The target is a glycosyltransferase family 2 protein from Pseudomonadota.

Target sequence: MLNGKKIVVVMPAYNAEQTLRCTYEEIPHAIVDDVILVDDKSSDATAQVSKELGISTILHDHNLGYGGNQKTCYQAALQKGADIVIMLHPDYQYTPKLITAMASLISEG

Starting minibinder sequence: SNKRRAKFFLALIAVILLAKENDVERVRRVIELNLDFLEAELSKLSPELKRIIEEAKKELKKLKSAEELVDLFFDAQEKLYDEAQKQ

Computed backbone of the complex, before any changes:
């Protein structure tokens, strides 16, 4: 919750077993109200790692592709009652700590 | 490398969307802010990445519903991601 806005982080995941934990652990959980992962029929342990981390996990029956996965993520956030949807790919090349700054900018206006 | 930087920004940069918003112009503005941020970060990496963003911004002005605006943004994101994989 930030400035009275419900914040949901959604992670469109595909073969992210090696980076998901680091991405998840750096999410600013103090302001993020829900975290959802949508697994796009990964062939690695992505879905298993997500469940081990306690992340609300949605499994696709087949690969819908980059855009299709984002659309499922967005709809899942709406169902959680999000005011702000933050779509964060779990490919951790940079820290997700920028989420707080970006959410603050959008929540103000 | 440019490929790694482009992939990083697309993978890490949160797409921040308004939910429950009925004001089409506010939805357009938020998507435009996301596109402006991507333009600032990606256009210097490749002329094709710049072209994809510029086309999305032109189409953004024509669309009339929140659903169309959100779909445009996801389609642009897919084009950027596909192009970044070639770099």

All structures and binding effects here are computed, and only experiments could confirm them.

Would the binder bind better or worse after swapping valine 15 to isoleucine and isoleucine 16 to alanine? In the binder's strand, Val15 pairs backbone to backbone with the target's Met87, while Ile16 rests on the target's Ile86, Met102 and Ile106.

Prediction: Neither, it should be similar, so the starting design remains the template, the best so far. Ile15 only grazes the target's strand, and Ala16 keeps just the contact with target Ile106. The contacts do not explain why these losses cost so little.

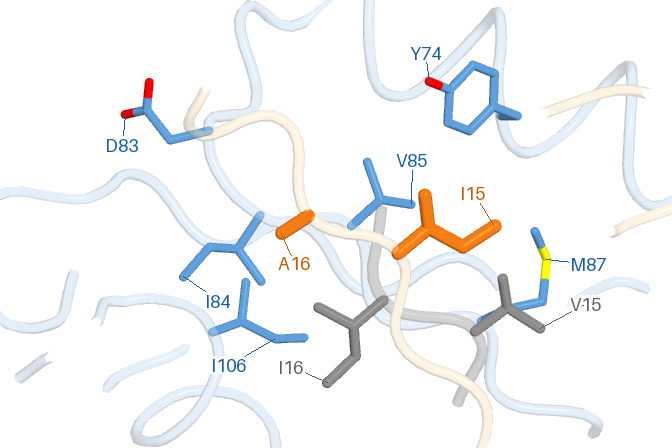
Valine 15 to isoleucine and isoleucine 16 to alanine, with the old binder laid onto the new pose: old side chains are gray, new ones orange, and target residues, including Val85, Met87 and Ile106, blue. These views use one predicted model apiece and draw its polar contacts as dashes; the text follows the consensus of the predictions, so the two can differ.

If we changed alanine 11 to glutamine and leucine 18 to valine, should we expect improvement? Ala11, in the binder's first helix, and Leu18, in its strand, make backbone hydrogen bonds to the target's His89 and Tyr74, respectively.

Prediction: No, expect no meaningful change, and the template stays. Gln11 lies against the target's His89 and hydrogen bonds to its Asp91 and Tyr94, while Val18 makes only faint contact. Gains at one site may offset losses at the other.

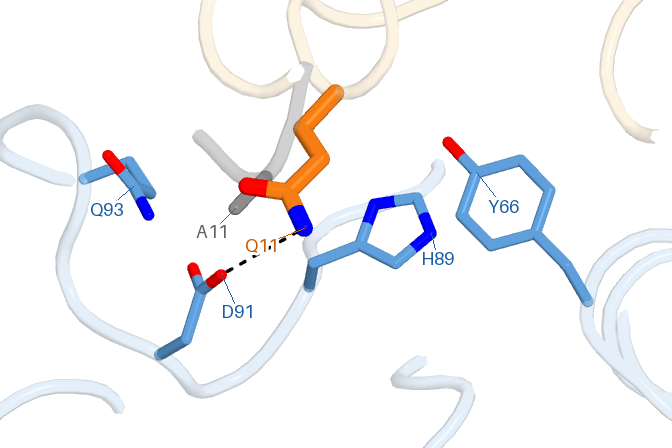
Alanine 11 to glutamine, beside target Tyr66, His89, Asp91 and Gln93.

How does predicted affinity respond to swapping valine 70 to isoleucine and tyrosine 81 to phenylalanine? Both sit in the binder's fourth helix, Val70 against the target's Tyr74 and Tyr81 against the target's Tyr66.

Prediction: Predicted affinity holds steady, and neither swap is kept. Each new side chain retains the old partner, suggesting that position 70 has room for an extra carbon and that the hydroxyl at 81 adds little.

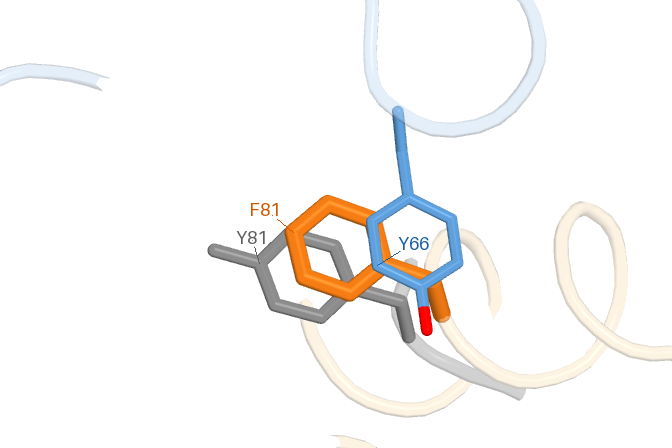
Tyrosine 81 to phenylalanine, next to target Tyr66.

Is it true, as a colleague thinks, that the phenylalanine 8 to leucine variant binds more poorly than the template? Phe8, in the binder's first helix, just brushes the target's Gln93.

Prediction: No, modelled binding is comparable, and the template is unchanged. Leu8 settles against the target's Tyr92, so this position does not seem to require an aromatic ring.

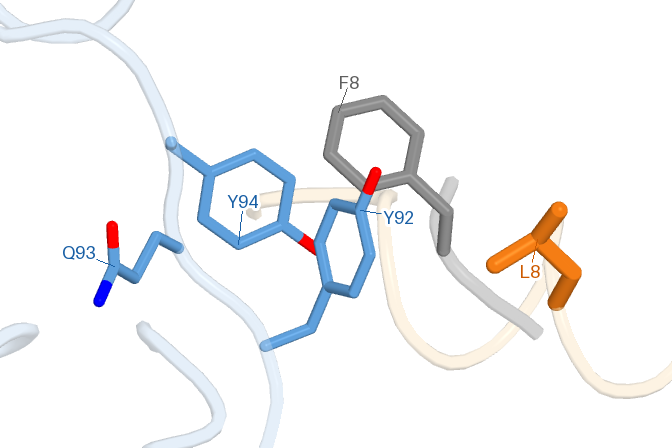
Phenylalanine 8 to leucine, with target Tyr92, Gln93 and Tyr94.

True or false: swapping leucine 12 to asparagine and alanine 14 to proline would boost affinity? Leu12, in the binder's first helix, leans on the target's Thr95. Ala14, in the following loop, lightly touches the target's Ile86, Met87 and Met102.

Prediction: True, predicted affinity goes up, and this variant becomes the template. Asn12 meets the target's Tyr92 and Tyr94, Pro14 makes only light contacts, and binder Leu10 gains a backbone hydrogen bond to target Tyr66. Proline restricts the backbone and may steady the loop leading into the strand, though neither swap can be credited alone.

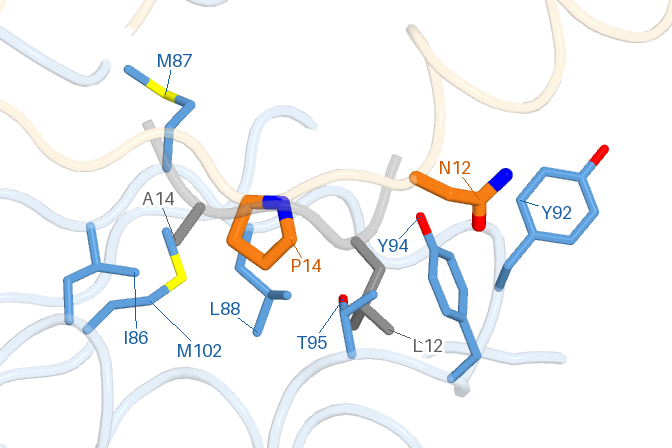
Leucine 12 to asparagine and alanine 14 to proline, among target Met87, Tyr92, Tyr94, Thr95 and Met102.

Would binding be better or worse after changing arginine 26 to lysine? In the template, this second-helix residue hydrogen bonds to the backbone of the target's Ile106.

Prediction: Neither, binding is expected to be similar, so Arg26 stays. Lys26 bonds to the backbone of the target's Gly109 instead. Either long, positively charged side chain seems able to find a backbone oxygen here.

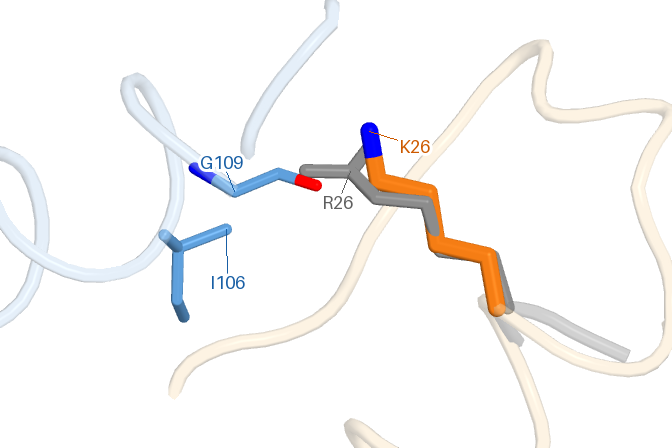
Arginine 26 to lysine, near target Ile106 and Gly109.

If we introduced isoleucine 16 to valine and leucine 17 to phenylalanine, should the binder improve? In its strand, Ile16 contacts the target's Ile86, Met102 and Ile106. Leu17 lies on target Tyr74 and pairs with the backbone of target Val85.

Prediction: Yes, improvement is expected, and both swaps enter the template. Val16 keeps the same partners, while Phe17 preserves the old contacts and adds packing against the target's Val85 and Met87. Elsewhere, binder Phe9 picks up target Tyr94, though some contacts disappear, including a salt bridge from binder Asp75 to target Lys71. The ring plausibly fills the hydrophobic patch more fully, but the swaps are not tested separately.

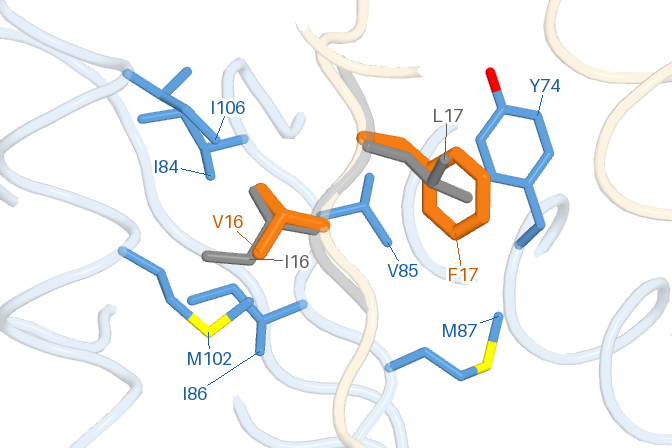
Isoleucine 16 to valine and leucine 17 to phenylalanine, with target Tyr74, Val85, Ile86, Met87, Met102 and Ile106.

What happens to predicted affinity on swapping phenylalanine 9 to threonine? Phe9 reaches from the binder's first helix to rest on the target's Tyr94.

Prediction: Predicted affinity stays about the same, and the template keeps Phe9. The smaller Thr9 hardly reaches Tyr94, which suggests that this aromatic contact is dispensable.

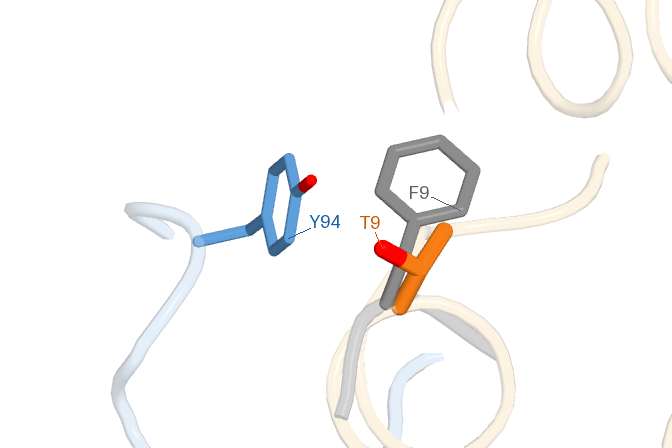
Phenylalanine 9 to threonine, beside target Tyr94.

Is a colleague justified in thinking that phenylalanine 9 to threonine together with leucine 18 to alanine weakens binding? The binder's Phe9 contacts target Tyr94, and its strand residue Leu18 now sits against target Ile106.

Prediction: Yes, computed binding is far weaker, and the variant is dropped. Thr9 has no lasting contact, Ala18 only skims the target's Asp83 and Ile106, and binder Ala11 loses its hydrogen bond to target His89. Since the threonine alone changes little, the swap at 18 is the likely cause, perhaps because a methyl group is too small to secure this end of the strand.

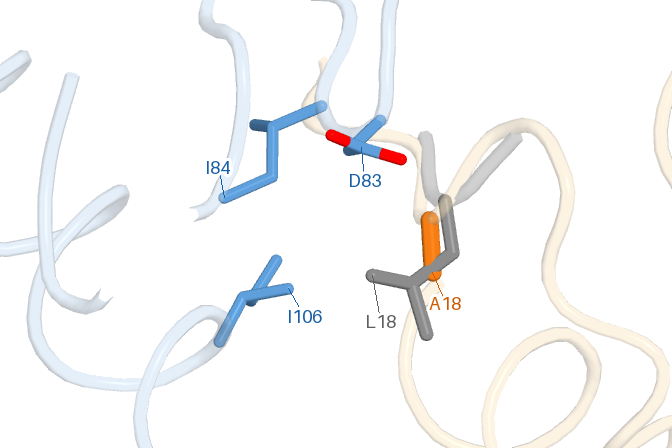
Leucine 18 to alanine, with target Asp83, Ile84 and Ile106.

True or false: alanine 11 to leucine combined with leucine 18 to alanine would raise affinity? The binder's Ala11 has a backbone hydrogen bond to target His89, and its Leu18 leans on target Ile106.

Prediction: False; predicted affinity drops sharply, and the template stands. Leu11 lies against the target's Tyr66 and His89, but Ala18 no longer reaches Ile106, and binder Phe9 slips off target Tyr94. Lost bulk at 18 is again the suspect, although Leu11 could contribute.

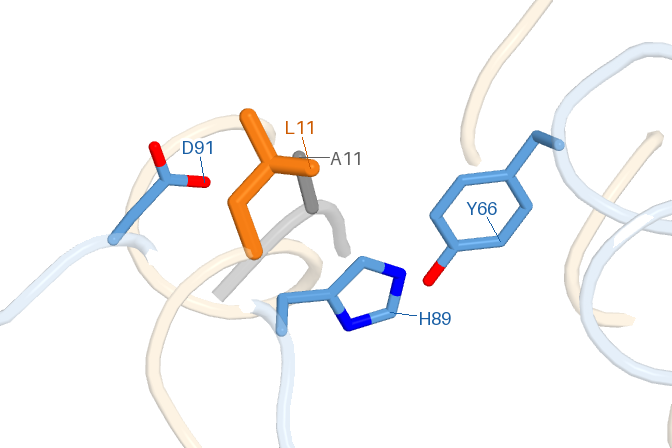
Alanine 11 to leucine, near target Tyr66, His89 and Asp91.

Would the binder fare better or worse with leucine 10 to isoleucine and phenylalanine 74 to leucine? Its Leu10, in the first helix, makes a backbone hydrogen bond to target Tyr66. Its Phe74, in the fourth, nestles among the target's Lys71, Tyr74 and Met87.

Prediction: Worse, apparently, so neither swap is carried forward. Ile10 keeps the hydrogen bond, whereas Leu74 gives up the ring's partners for the target's Gln70. Leucine probably cannot span the target's helix and strand as phenylalanine does, though the swap at 10 may share the blame.

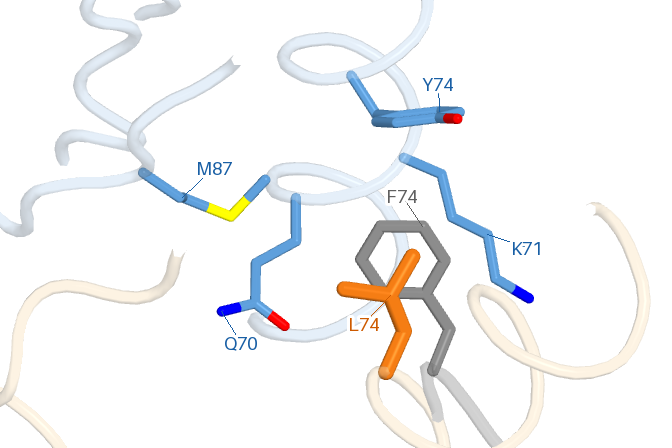
Phenylalanine 74 to leucine, among target Gln70, Lys71, Tyr74 and Met87.

Should we expect improvement from phenylalanine 9 to methionine and phenylalanine 17 to leucine? The binder's Phe9 touches target Tyr94, and its Phe17 covers the target's Tyr74, Val85 and Met87.

Prediction: No, expect a decline, and the template is retained. Met9 finds no stable partner. Leu17 keeps its backbone pairing with Val85 but packs only against Tyr74, and binder Gln77 loses a hydrogen bond to target Tyr66. Because position 9 tolerates threonine, the missing ring at 17 is the likelier explanation.

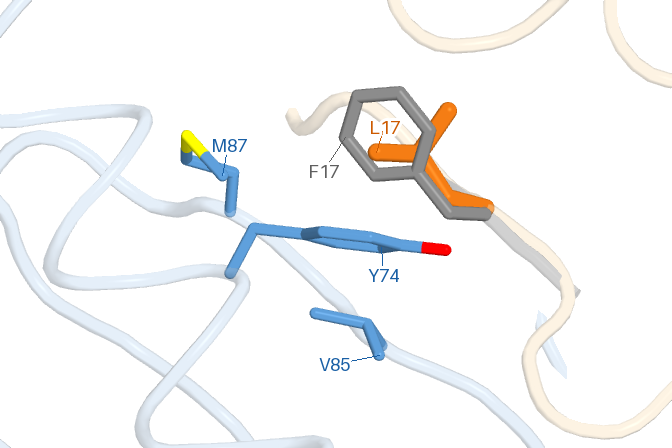
Phenylalanine 17 to leucine, with target Tyr74, Val85 and Met87.

What change in predicted affinity follows from glutamate 67 to lysine? Glu67, in the binder's fourth helix, makes no persistent contact with the target.

Prediction: Predicted affinity holds level, and the swap is not adopted. Lys67 does not engage the target either, which is presumably why reversing the charge matters so little.

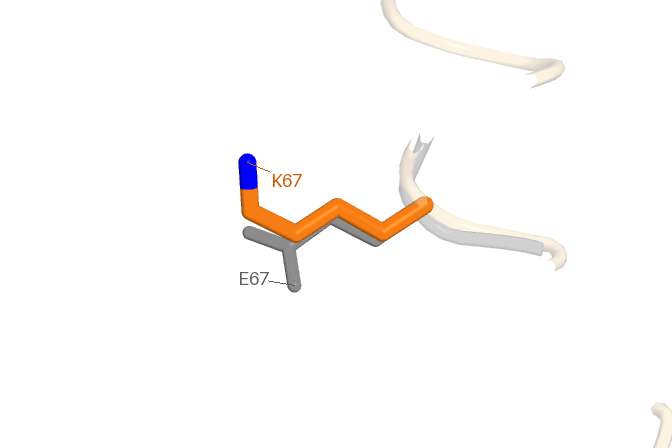
Glutamate 67 to lysine, with no target residue close enough to draw.

Does the isoleucine 13 to methionine variant bind more poorly than the template, as a colleague suspects? Ile13, in the loop before the binder's strand, grazes the target's Met87, His89 and Tyr94.

Prediction: No, it is predicted to bind more strongly and becomes the template. Met13 brushes the same residues, and binder Arg26 loses a hydrogen bond to the backbone of target Gly109, so the contacts do not explain the gain. An unbranched side chain may simply suit the loop better.

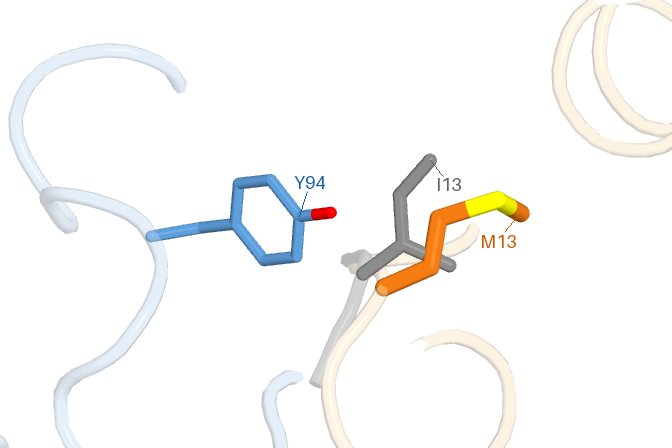
Isoleucine 13 to methionine, beside target Tyr94.

True or false: alanine 19 to arginine plus valine 70 to glutamate would strengthen binding? Ala19, just past the binder's strand, touches the target's Asp83 and pairs with its backbone. Binder Val70 rests on target Tyr74.

Prediction: False; predicted affinity falls steeply, and the template stays. The variant cannot be placed reliably on the target, so its contacts are unknown. Glutamate may bury a charge against the aromatic ring, arginine may crowd the end of the strand, or both.

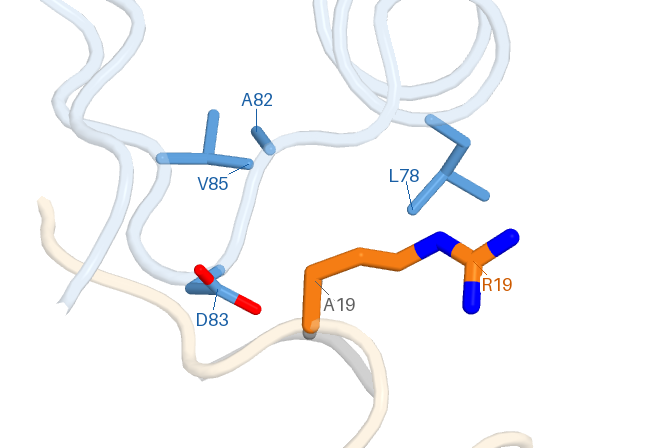
Alanine 19 to arginine, with target Leu78, Ala82, Asp83 and Val85.

Would binding be better or worse after phenylalanine 8 to histidine and alanine 11 to arginine? In the template's first helix, Phe8 lies against target Gln93, and Ala11 makes a backbone hydrogen bond to target His89.

Prediction: Better, as modelled, and both swaps join the template. His8 still meets Gln93, while Arg11 only lightly touches the target's Tyr66, His89 and Asp91. A positive charge near Asp91 could help, but no salt bridge appears, and the contacts do not show which swap matters.

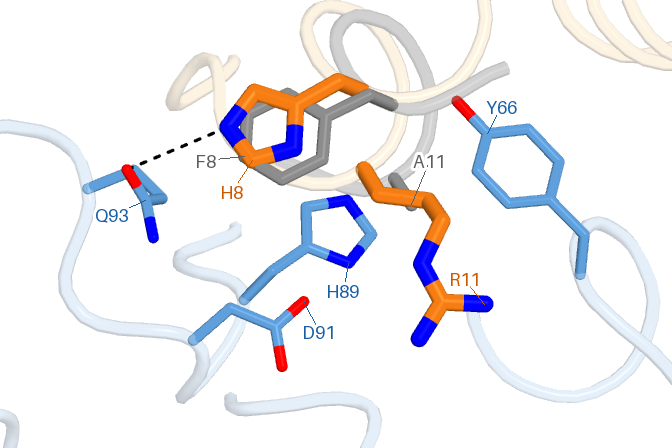
Phenylalanine 8 to histidine and alanine 11 to arginine, near target Tyr66, His89, Asp91 and Gln93.

If we swapped leucine 10 to arginine and phenylalanine 74 to tyrosine, should we expect a gain? The binder's Leu10 has its backbone hydrogen bond to target Tyr66, and its Phe74 fits among the target's Gln70, Lys71, Tyr74 and Met87.

Prediction: No, expect a large decline, leaving the template as it is. Arg10 loses the bond and merely brushes the target's Tyr92 and Gln93. The new tyrosine retains only Gln70, and binder Lys20 loses its salt bridge to target Asp83. A hydroxyl may fit poorly in this snug, largely nonpolar site, but the arginine could also be responsible.

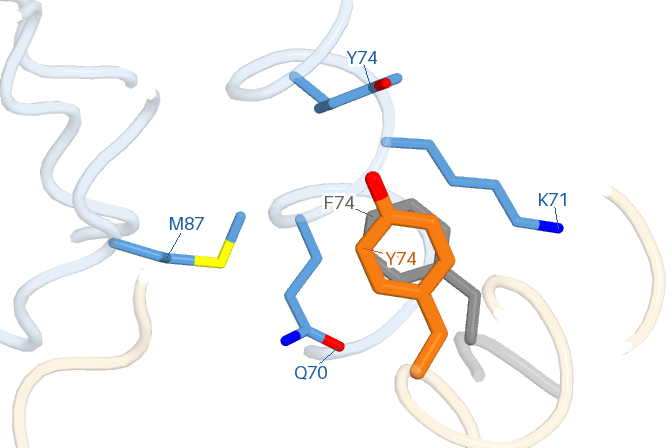
Phenylalanine 74 to tyrosine, among target Gln70, Lys71, Tyr74 and Met87.

How does predicted affinity change with leucine 10 to isoleucine and leucine 18 to alanine? The binder's Leu10 makes a backbone hydrogen bond to target Tyr66, while its Leu18 presses on target Ile106.

Prediction: Predicted affinity falls a long way, and the variant is set aside. Ile10 scarcely reaches Tyr66, Ala18 loses Ile106, and binder Lys20 gives up its hydrogen bond to the backbone of target Gly81. This matches the other Ala18 variants, though a cost from Ile10 cannot be excluded.

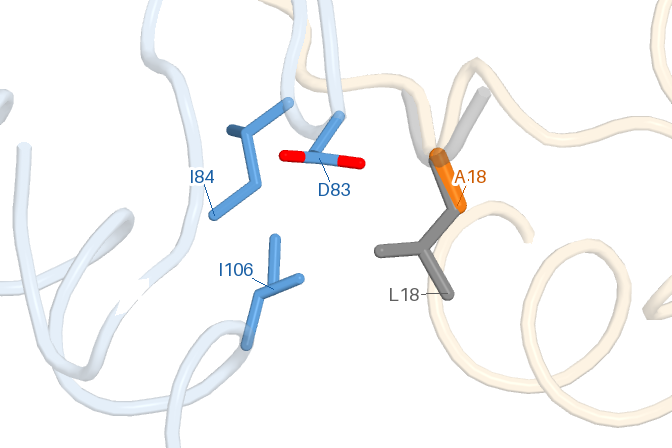
Leucine 18 to alanine, beside target Asp83, Ile84 and Ile106.

The best design overall carries His8, Arg11, Asn12, Met13, Pro14, Val16 and Phe17, and is predicted to bind far better than the start.

Final sequence: SNKRRAKHFLRNMPVVFLAKENDVERVRRVIELNLDFLEAELSKLSPELKRIIEEAKKELKKLKSAEELVDLFFDAQEKLYDEAQKQ

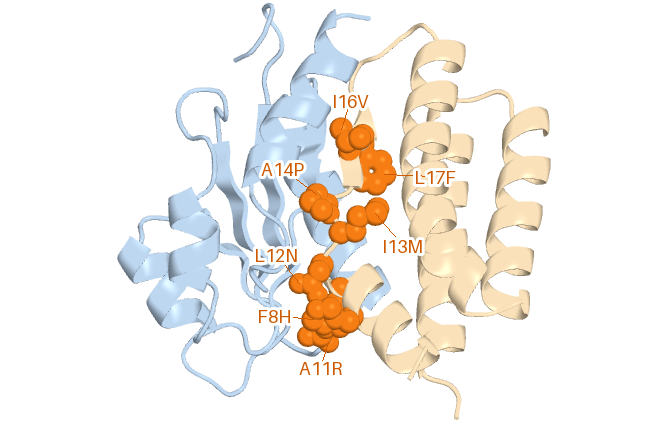
The whole final complex, with the target pale blue, the binder pale orange and side chains that differ from the start as orange spheres.

Against this target, the predictions favor a binder whose backbone at 15, 17 and 19 pairs with the target's Met87, Val85 and Asp83, flanked by hydrophobic side chains. On one side, binder Val16 and Leu18 cover target Ile106. On the other, binder Phe17, Val70 and Phe74 gather around target Tyr74, with phenylalanine apparently preferred at both 17 and 74. Polar links border this core, from binder Lys20 to target Asp83 and from binder Gln77 and the Leu10 backbone to target Tyr66.

Ahead of the binder's strand, the predictions favor Met13, Asn12 together with Pro14, and His8 together with Arg11. They tolerate threonine at 9, lysine at 26 or 67, and isoleucine at 70 with phenylalanine at 81. They argue most consistently against alanine at 18, although valine passes there in the starting design. On the evidence of paired swaps only, they also discourage leucine at 17, leucine or tyrosine at 74, isoleucine or arginine at 10, and introducing charges at 19 and 70 together.